The site on this bacterial restriction endonuclease subunit S poses a mixed chemical problem. It is built mostly from loops, whose backbone and polar side chains need hydrogen-bond partners once water is displaced, yet it also presents nonpolar patches and charges of both signs. The binder facing it is an antibody Fv. All structures and binding outcomes here are computed predictions, and none has been measured.

Target sequence: MHKIERLLQTLAPKGVEFRKIGEICLIKRGRVIAKTILQKNGKYPVYSSQTLNNGILGFIDTYDFDGEFLTWTTDGAYAGSVFYRNGRFSITNVCGLLQVIQDNILHKYLYYILQITAPLYVSSGMGNPKLMSAIMQQIEVPIPPL

Starting design: VH: EVQLVESGGGLIQPGGSLRLSCAASGFTISSYVMSWVRQAPGKGLEWVSVIHLLGSTNYADSVKGRFTISRDNSKNTLYLQMSSLRAEDTAVYYCARIVDYFFDYWGQGTMVTVSS VL: DIQMTQSPFTLSASVGDRVTITCRASQSVEYDLNWYQQKPGKAPKLLIYAIDDLYSGVPSRFSGSESGTDFTLTISSLQPEDFATYYCQQGRSMPWTFGQGTKVEIK

The two are predicted to dock like this:
């Protein structure tokens, strides 16, 4: 039994439902963004696959997203890293995005759960470590009663 | 400040075994992806092995099945267990820390010489 | 595997010269192209990560760029301490690979 599952059973004695991320979130990948178009003095961050500087690759004066989201690193040595985002930004094609679509589930709640659970689903075979959208969709997370 | 100090290199005969150590200070080794990189005399750099945050490992084909990367988080130390050593394993072995996709800190290396 | 091809292998230059080293990847590396400096008997030292981001403490005479499928390290005005071997490295796909190196020598 995972540590989080034991804690939730203690704090939510009515039982704990497990749901797939694909059932409670919209899932998107970013687009190719050439680093040559990024500017130090741009208005909005562009997030990519790195974890340094809160995942910021650079800045541009446009944004693809506005609001509350999670992002995750899809590829590389730190694949499965999950971030909380609230504001205007864009993401690259090696960065994934989650938007909670179920009203009673907080992005901050999923942020803390996925920081622990998402790395467990990263592929560790012969190739580059990855957490692809298809696998992210299948991750089951505990949803405590209202 | 970040420091990486390798030890355990030396002269060994072909077929022998050797364990390299890398003592880390200034950071917690379990919070980073850690790697070994080697350089044969007069040659370029070659990635050898990596240990990921949760303990999974990858190896270059040239060492797979013969080398084992590991860590002891209580000692803040990275290891490379080398067995079935060959002349072509002769190199300076560097311990390196990985941030994202680059090696930001390197030790000074330890020399391994495999010779009859 | 992604092959990293550096050119030139050796470069002779004088203090004050502008030096350009090129690295070509055999496949896309996205943003994961890095540059290292290595002096004789010393460990490599990170100069530039993510194509053009200068690592902390690295002098501003070093810069990185991309052009089409090629990546370039530029030293705008070579200093005596810059005589060394330079390596590019891709971090996109395992096995992580380095270029063969470019030795910058005193003319």
């Amino acid at each position: 039994m995972h540590k989080i599952e034991r804690l939730l059973q203690t704090l939510a004695p009515k039982g704990v439902e497990f749901r797939k991320i694909g059932e409670i979130c919209l899932i998107k990948r970013g687009r190719v963004i050439a680093k040559t178009i990024l500017q130090k003095n741009g208005k909005y961050p562009v997030y990519s696959s790195q974890t340094l500087n809160n995942g910021i690759l650079g800045f541009i004066d446009t944004y693809d997203f506005d609001g509350e989201f999670l992002t995750w690193t899809t590829d590389g040595a730190y694949a499965g890293s999950v971030f909380y985002r609230n504001g205007r930004f864009s993401i690259t094609n090696v960065c994934g995005l989650l938007q909670v679509i179920q009203d009673n589930i907080l992005h901050k709640y999923l942020y803390y759960i996925l920081q622990i659970t998402a790395p467990l689903y990263v592929s560790s075979g012969m190739g580059n470590p990855k957490l692809m959208s298809a696998i992210m969709q299948q991750i089951e997370v505990p949803i405590p009663p209202l | 400040e970040v420091q990486l100090v390798e030890s355990g290199g030396g002269l060994i005969q072909p077929g022998g075994s050797l364990r390299l150590s890398c003592a880390a200070s200034g950071f917690t080794i379990s919070s980073y992806v850690m790697s070994w990189v080697r350089q044969a005399p007069g040659k370029g750099l070659e990635w050898v092995s990596v240990i990921h945050l949760l303990g999974s490992t990858n190896y270059a084909d040239s060492v797979k099945g013969r080398f084992t990367i590991s860590r002891d988080n209580s000692k803040n130390t990275l290891y490379l267990q080398m067995s079935s050593l060959r002349a072509e394993d002769t190199a300076v072995y560097y311990c390196a820390r990985i941030v994202d996709y680059f090696f930001d800190y390197w030790g000074q290396g330890t020399m391994v010489t495999v010779s009859s | 595997d992604i092959q990293m091809t550096q050119s030139p292998f050796t470069l002779s230059a004088s203090v004050g010269d502008r030096v350009t080293i090129t690295c070509r990847a055999s496949q896309s590396v996205e943003y994961d192209l890095n540059w290292y400096q290595q002096k004789p008997g010393k460990a490599p030292k990170l100069l530039i990560y993510a194509i053009d981001d200068l690592y902390s403490g690295v002098p501003s005479r070093f810069s990185g760029s991309e052009s089409g499928t090629d990546f370039t390290l530029t030293i705008s005005s070579l200093q005596p301490e810059d005589f060394a071997t330079y390596y590019c490295q891709q971090g996109r796909s395992m096995p992580w690979t380095f270029g063969q190196g470019t030795k910058v020598e005193i003319k």

HC and LC mark the binder's heavy and light chains, and numbering runs sequentially along each chain. Each variant is built on, and compared with, the best design so far, called the template.

Does HC p.Asp100His tend to improve or spoil binding? It is predicted to spoil it badly. In CDR-H3, Asp100 rests against target Gln50 and hydrogen-bonds to Thr51 and to the backbone of Thr51 and Leu52. The variant cannot be placed reliably on the target, so its contacts are unknown. A compact carboxylate probably suits this polar loop better than a bulkier, mostly neutral ring.

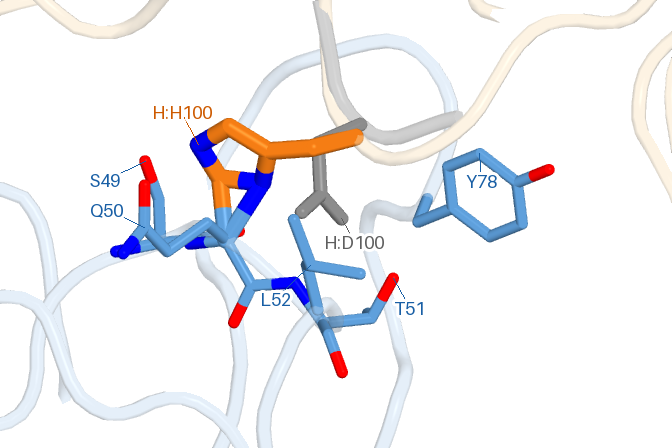
HC p.Asp100His is shown beside target Gln50, Thr51 and Leu52, with the old side chain gray, the new one orange and target residues blue. Only one of the repeated predictions is pictured each time, with dashes for its possible hydrogen bonds; some don't hold up in repeat predictions, and the text doesn't count them.

Would LC p.Asp52Glu strengthen the binder's grip? No, the modelled grip is much weaker. Asp52, in CDR-L2, lies against target Lys35 and forms a salt bridge with it, while the glutamate variant yields no trustworthy complex. The charge is unchanged, so the extra methylene is the likely problem.

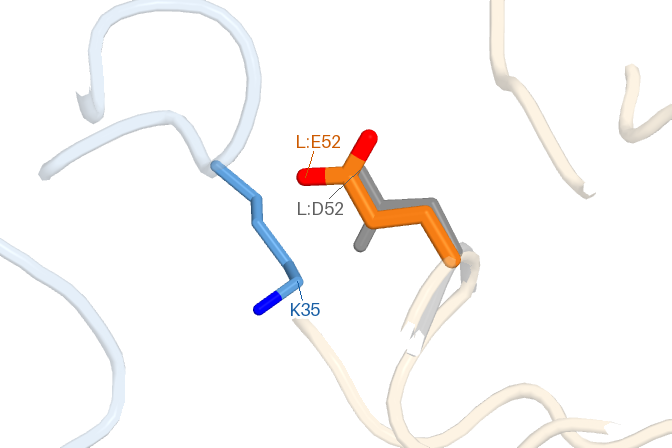
LC p.Asp52Glu is shown with target Lys35.

How do HC p.Val33Pro and LC p.Glu30Tyr together affect recognition of the target? Predicted recognition suffers greatly. HC Val33, in CDR-H1, nestles against target Ala77 and Tyr78, and its backbone hydrogen-bonds to Tyr78. LC Glu30, in CDR-L1, only grazes target Asn93. Proline could disrupt the backbone bond, but with paired mutations and no dependable structure, neither can be singled out.

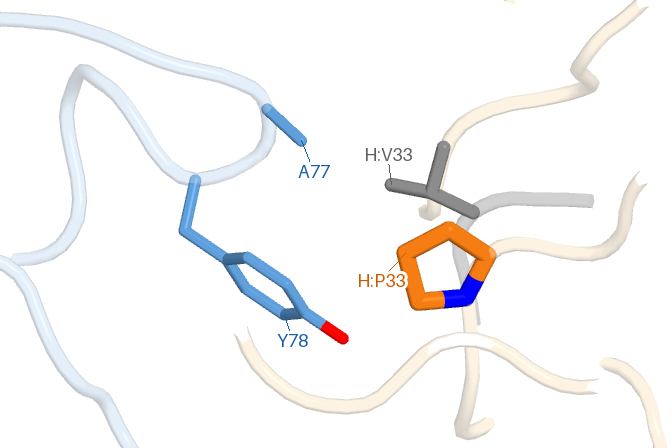
HC p.Val33Pro is shown with target Ala77 and Tyr78.

Would HC p.Leu54Met with LC p.Asp52Gln make the binder better? Probably not; the prediction is worse. HC Leu54, in CDR-H2, covers target Pro119 and Leu120, and LC Asp52 pairs with target Lys35. Where the replacements sit is uncertain. Glutamine cannot form a salt bridge and methionine is more flexible than leucine, so either could contribute.

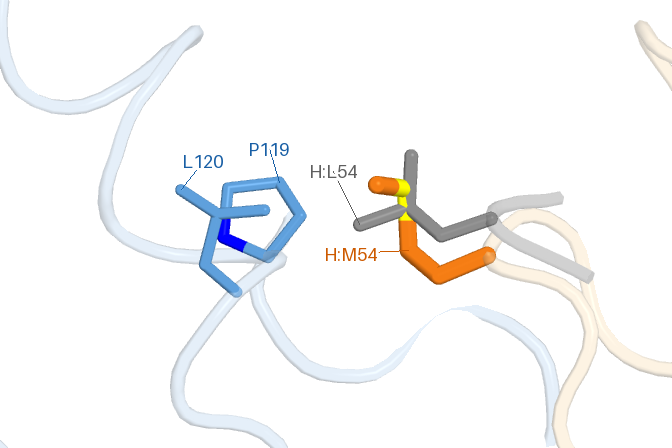
HC p.Leu54Met is shown with target Pro119 and Leu120.

Should HC p.Leu53Pro be a priority when choosing binders to make? No, predicted binding falls. Leu53, in CDR-H2, leans on target Tyr78, and the variant has no clear bound arrangement. Proline has less nonpolar reach and constrains the backbone, which may uncover the tyrosine or bend the loop.

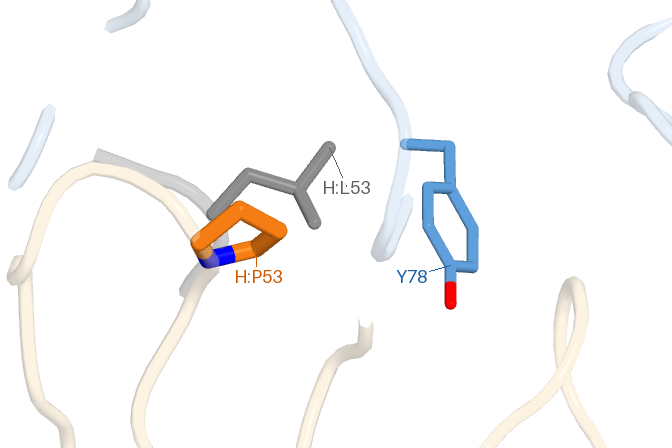
HC p.Leu53Pro is shown with target Tyr78.

Do HC p.Tyr32Met and HC p.His52Trp tend to improve or spoil binding? They are predicted to improve it greatly, and both enter the template. HC position 32 only brushes target Tyr78, before and after. In CDR-H2, His52 touches target Pro129, whereas Trp52 reaches Ala77 as well. Elsewhere, the backbone of LC Gly91 gains a hydrogen bond to target Asn128. The broad indole plausibly fills space between the target's loops, although neither mutation is tested alone.

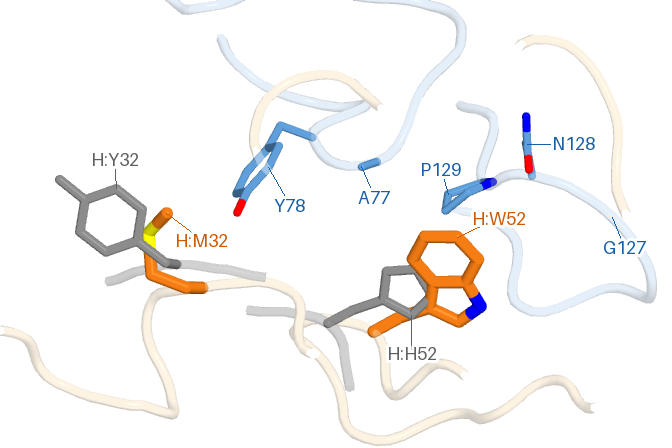
HC p.His52Trp and HC p.Tyr32Met are shown with target Ala77, Tyr78, Asn128 and Pro129.

Would HC p.Ser31Lys tighten the hold on the target? No, computed binding stays roughly where it was, and the template keeps serine. Either residue at this CDR-H1 position merely skims target Tyr78, so the added charge seems to find no partner.

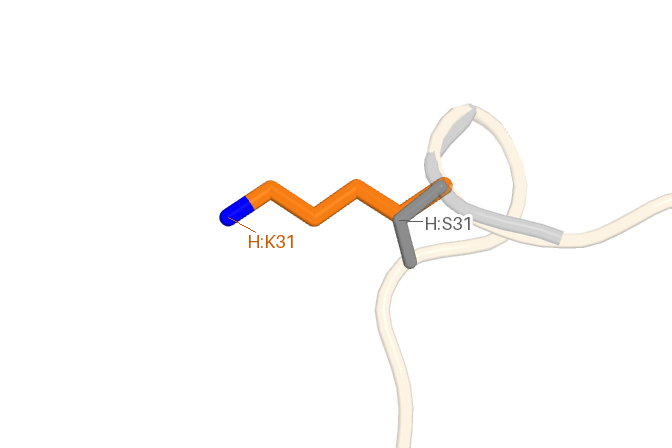
HC p.Ser31Lys is shown with no target residue near enough to draw.

What does HC p.Val33Ile do to recognition? In the prediction, it suffers severely. Valine fits against target Ala77 and Tyr78 while its backbone bonds to Tyr78, but isoleucine gives no reliable placement. Both are nonpolar and branched, which suggests that there is little room here for even one more carbon.

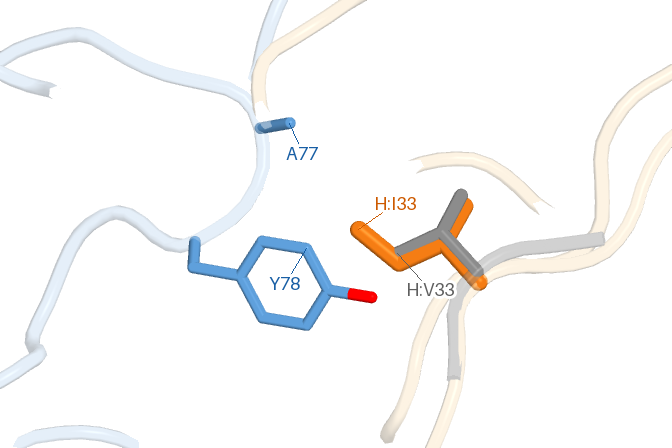
HC p.Val33Ile is shown with target Ala77 and Tyr78.

Would LC p.Tyr31Phe give a better binder? Probably not; it looks worse in the model. Tyr31, in CDR-L1, hydrogen-bonds to the backbone of target Ile33 and lies against Lys35, Leu57 and Thr92. Phenylalanine retains only the Leu57 contact. The missing hydroxyl probably both supplies the bond and holds the ring against its neighbours.

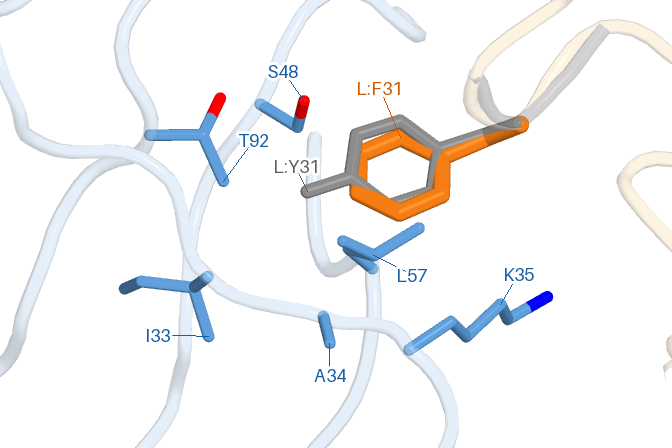
LC p.Tyr31Phe is shown with target Ile33, Lys35, Leu57 and Thr92.

Does a variant with HC p.Ile98Met and LC p.Met94His deserve priority? No, binding is expected to fall. In CDR-H3, Met98 keeps isoleucine's backbone hydrogen bond to target Tyr78 and adds contact with Ala77. In CDR-L3, His94 still touches target Gly127, but trades packing against Asn128 for a bond to it through its own backbone. LC Tyr31 gains contact with target Ile33, while HC Tyr101 loses a hydrogen bond to the backbone of target Gly76. These mixed changes do not identify a cause.

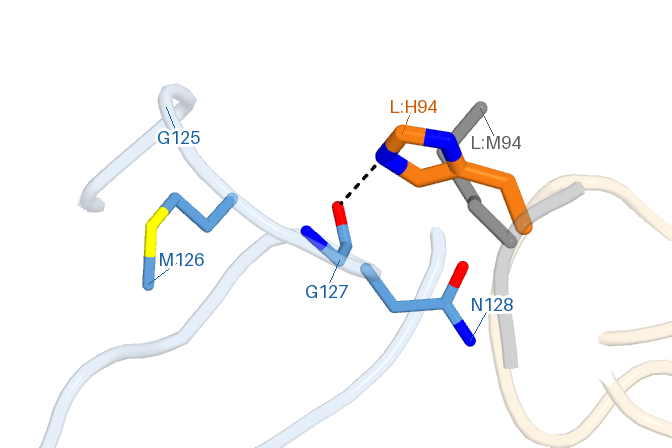
LC p.Met94His is shown with target Gly125 through Asn128.

Are HC p.Asp100Pro and LC p.Asp52Tyr likely to improve or spoil binding? They spoil predicted binding badly, leaving no credible complex. Proline has no side-chain group to replace the hydrogen bonds from HC Asp100 to target Thr51 and Leu52. Tyrosine lacks the charge that LC Asp52 offers target Lys35. Both losses may matter, since each position has already proved sensitive alone.

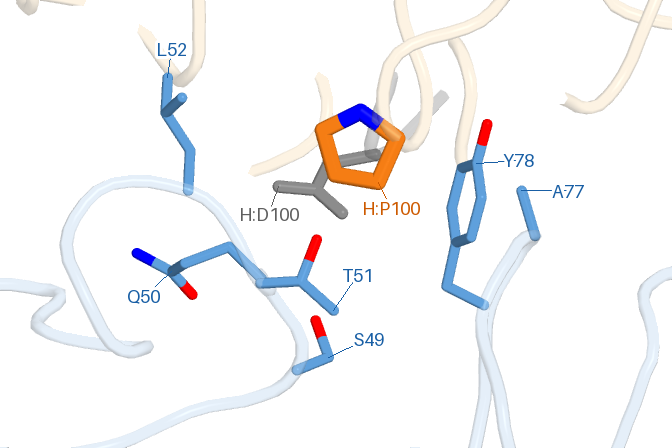
HC p.Asp100Pro, overlaid on the template's pose, is shown with target Gln50, Thr51 and Leu52.

Would HC p.Ile98Met alone strengthen the grip? No, the predicted grip weakens sharply. The backbone bond to target Tyr78 survives, so the contacts do not explain the drop. Branched isoleucine may help shape CDR-H3. The milder loss when LC p.Met94His is also present hints at partial compensation.

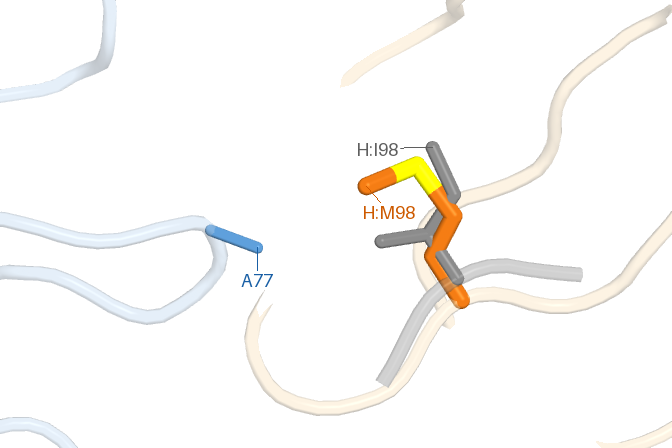
HC p.Ile98Met is shown with target Ala77.

How does recognition respond to HC p.Asn58Lys? It is predicted to improve, and lysine joins the template. In the preceding template, Asn58 of CDR-H2 makes only glancing contact with target Gly125, Met126 and Gly127. Lys58 hydrogen-bonds to the Gly125 backbone, and HC Tyr101 gains a bond to target Ser49. The longer side chain probably brings a donor within easy reach of a backbone carbonyl.

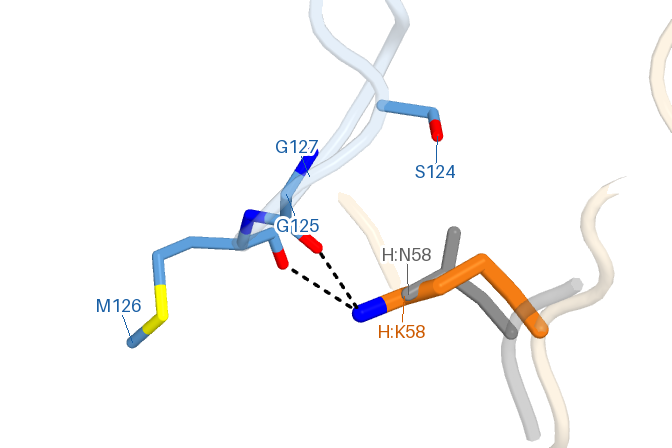
HC p.Asn58Lys is shown with target Ser124 through Gly127.

Would HC p.Tyr101Asn make the binder better? Probably yes; the prediction improves, and the mutation is carried forward. Tyr101, in CDR-H3, presses on target Ser49 and Gly76 and hydrogen-bonds to Ser49 and the Asp75 backbone. Asn101 gives these up for a bond to the backbone of target Ala77. Contacts alone do not explain the gain, though a small amide may fit this loop with less strain.

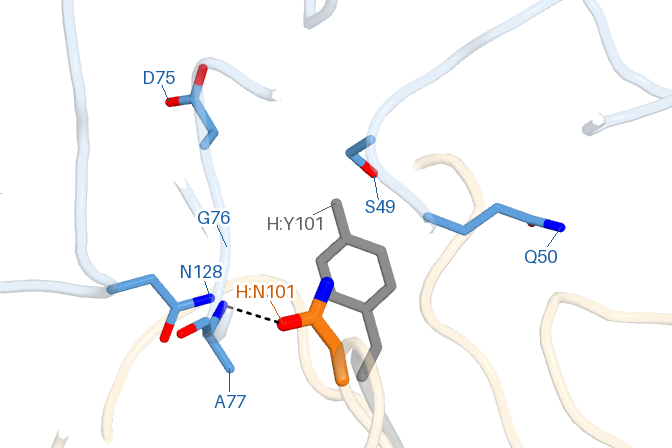
HC p.Tyr101Asn is shown with target Ser49, Asp75, Gly76 and Ala77.

Should HC p.Ser56Gly with HC p.Lys58Arg be prioritized? There is no particular reason to; predicted binding is about the same, and the template stands. In CDR-H2, glycine loses serine's hydrogen bond to target Ser124 and makes no steady contact. Arginine, like lysine, lies against target Met126, but bonds to that residue's backbone instead of Gly125's. The mutations may each be neutral, or may offset one another.

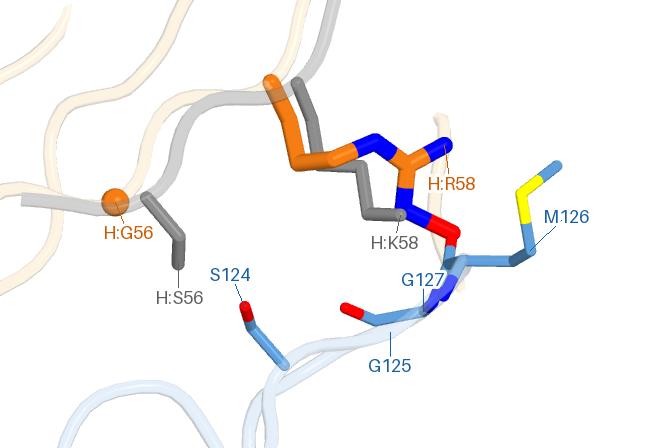
HC p.Lys58Arg and HC p.Ser56Gly are shown with target Ser124 through Gly127.

The best design overall carries HC p.Tyr32Met, p.His52Trp, p.Asn58Lys and p.Tyr101Asn, with the LC unchanged. It is predicted to bind far better than the starting design, and its interface is modelled with confidence.

Final design: VH: EVQLVESGGGLIQPGGSLRLSCAASGFTISSMVMSWVRQAPGKGLEWVSVIWLLGSTKYADSVKGRFTISRDNSKNTLYLQMSSLRAEDTAVYYCARIVDNFFDYWGQGTMVTVSS VL: DIQMTQSPFTLSASVGDRVTITCRASQSVEYDLNWYQQKPGKAPKLLIYAIDDLYSGVPSRFSGSESGTDFTLTISSLQPEDFATYYCQQGRSMPWTFGQGTKVEIK

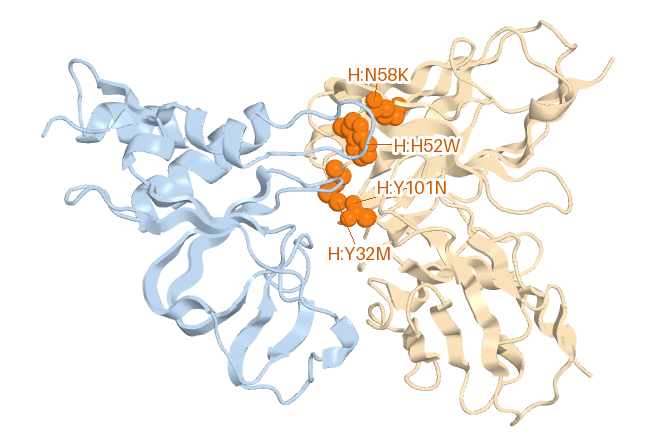
The whole final complex is shown with the target pale blue, the binder pale orange and side chains that differ from the start as orange spheres.

For this target, the predictions favor short acidic side chains at HC 100, facing target Thr51 and Leu52, and at LC 52, which joins LC Asp53 in pairing with target Lys35. They favor tyrosine at LC 31, with its hydroxyl available to the target's Ile33 backbone. Around target Ala77 and Tyr78, they prefer the branched nonpolar set of HC Val33, Leu53 and Ile98, together with a small amide at HC 101. Tryptophan at HC 52, tested only alongside HC Met32, spans target Ala77 and Pro129, and a long basic donor at HC 58 suits the target backbone near Gly125.

The predictions argue against proline at HC 53, and probably at HC 33 and 100. They also caution against swaps that merely look conservative: glutamate at LC 52, phenylalanine at LC 31, isoleucine at HC 33 and methionine at HC 98 all lower expected binding.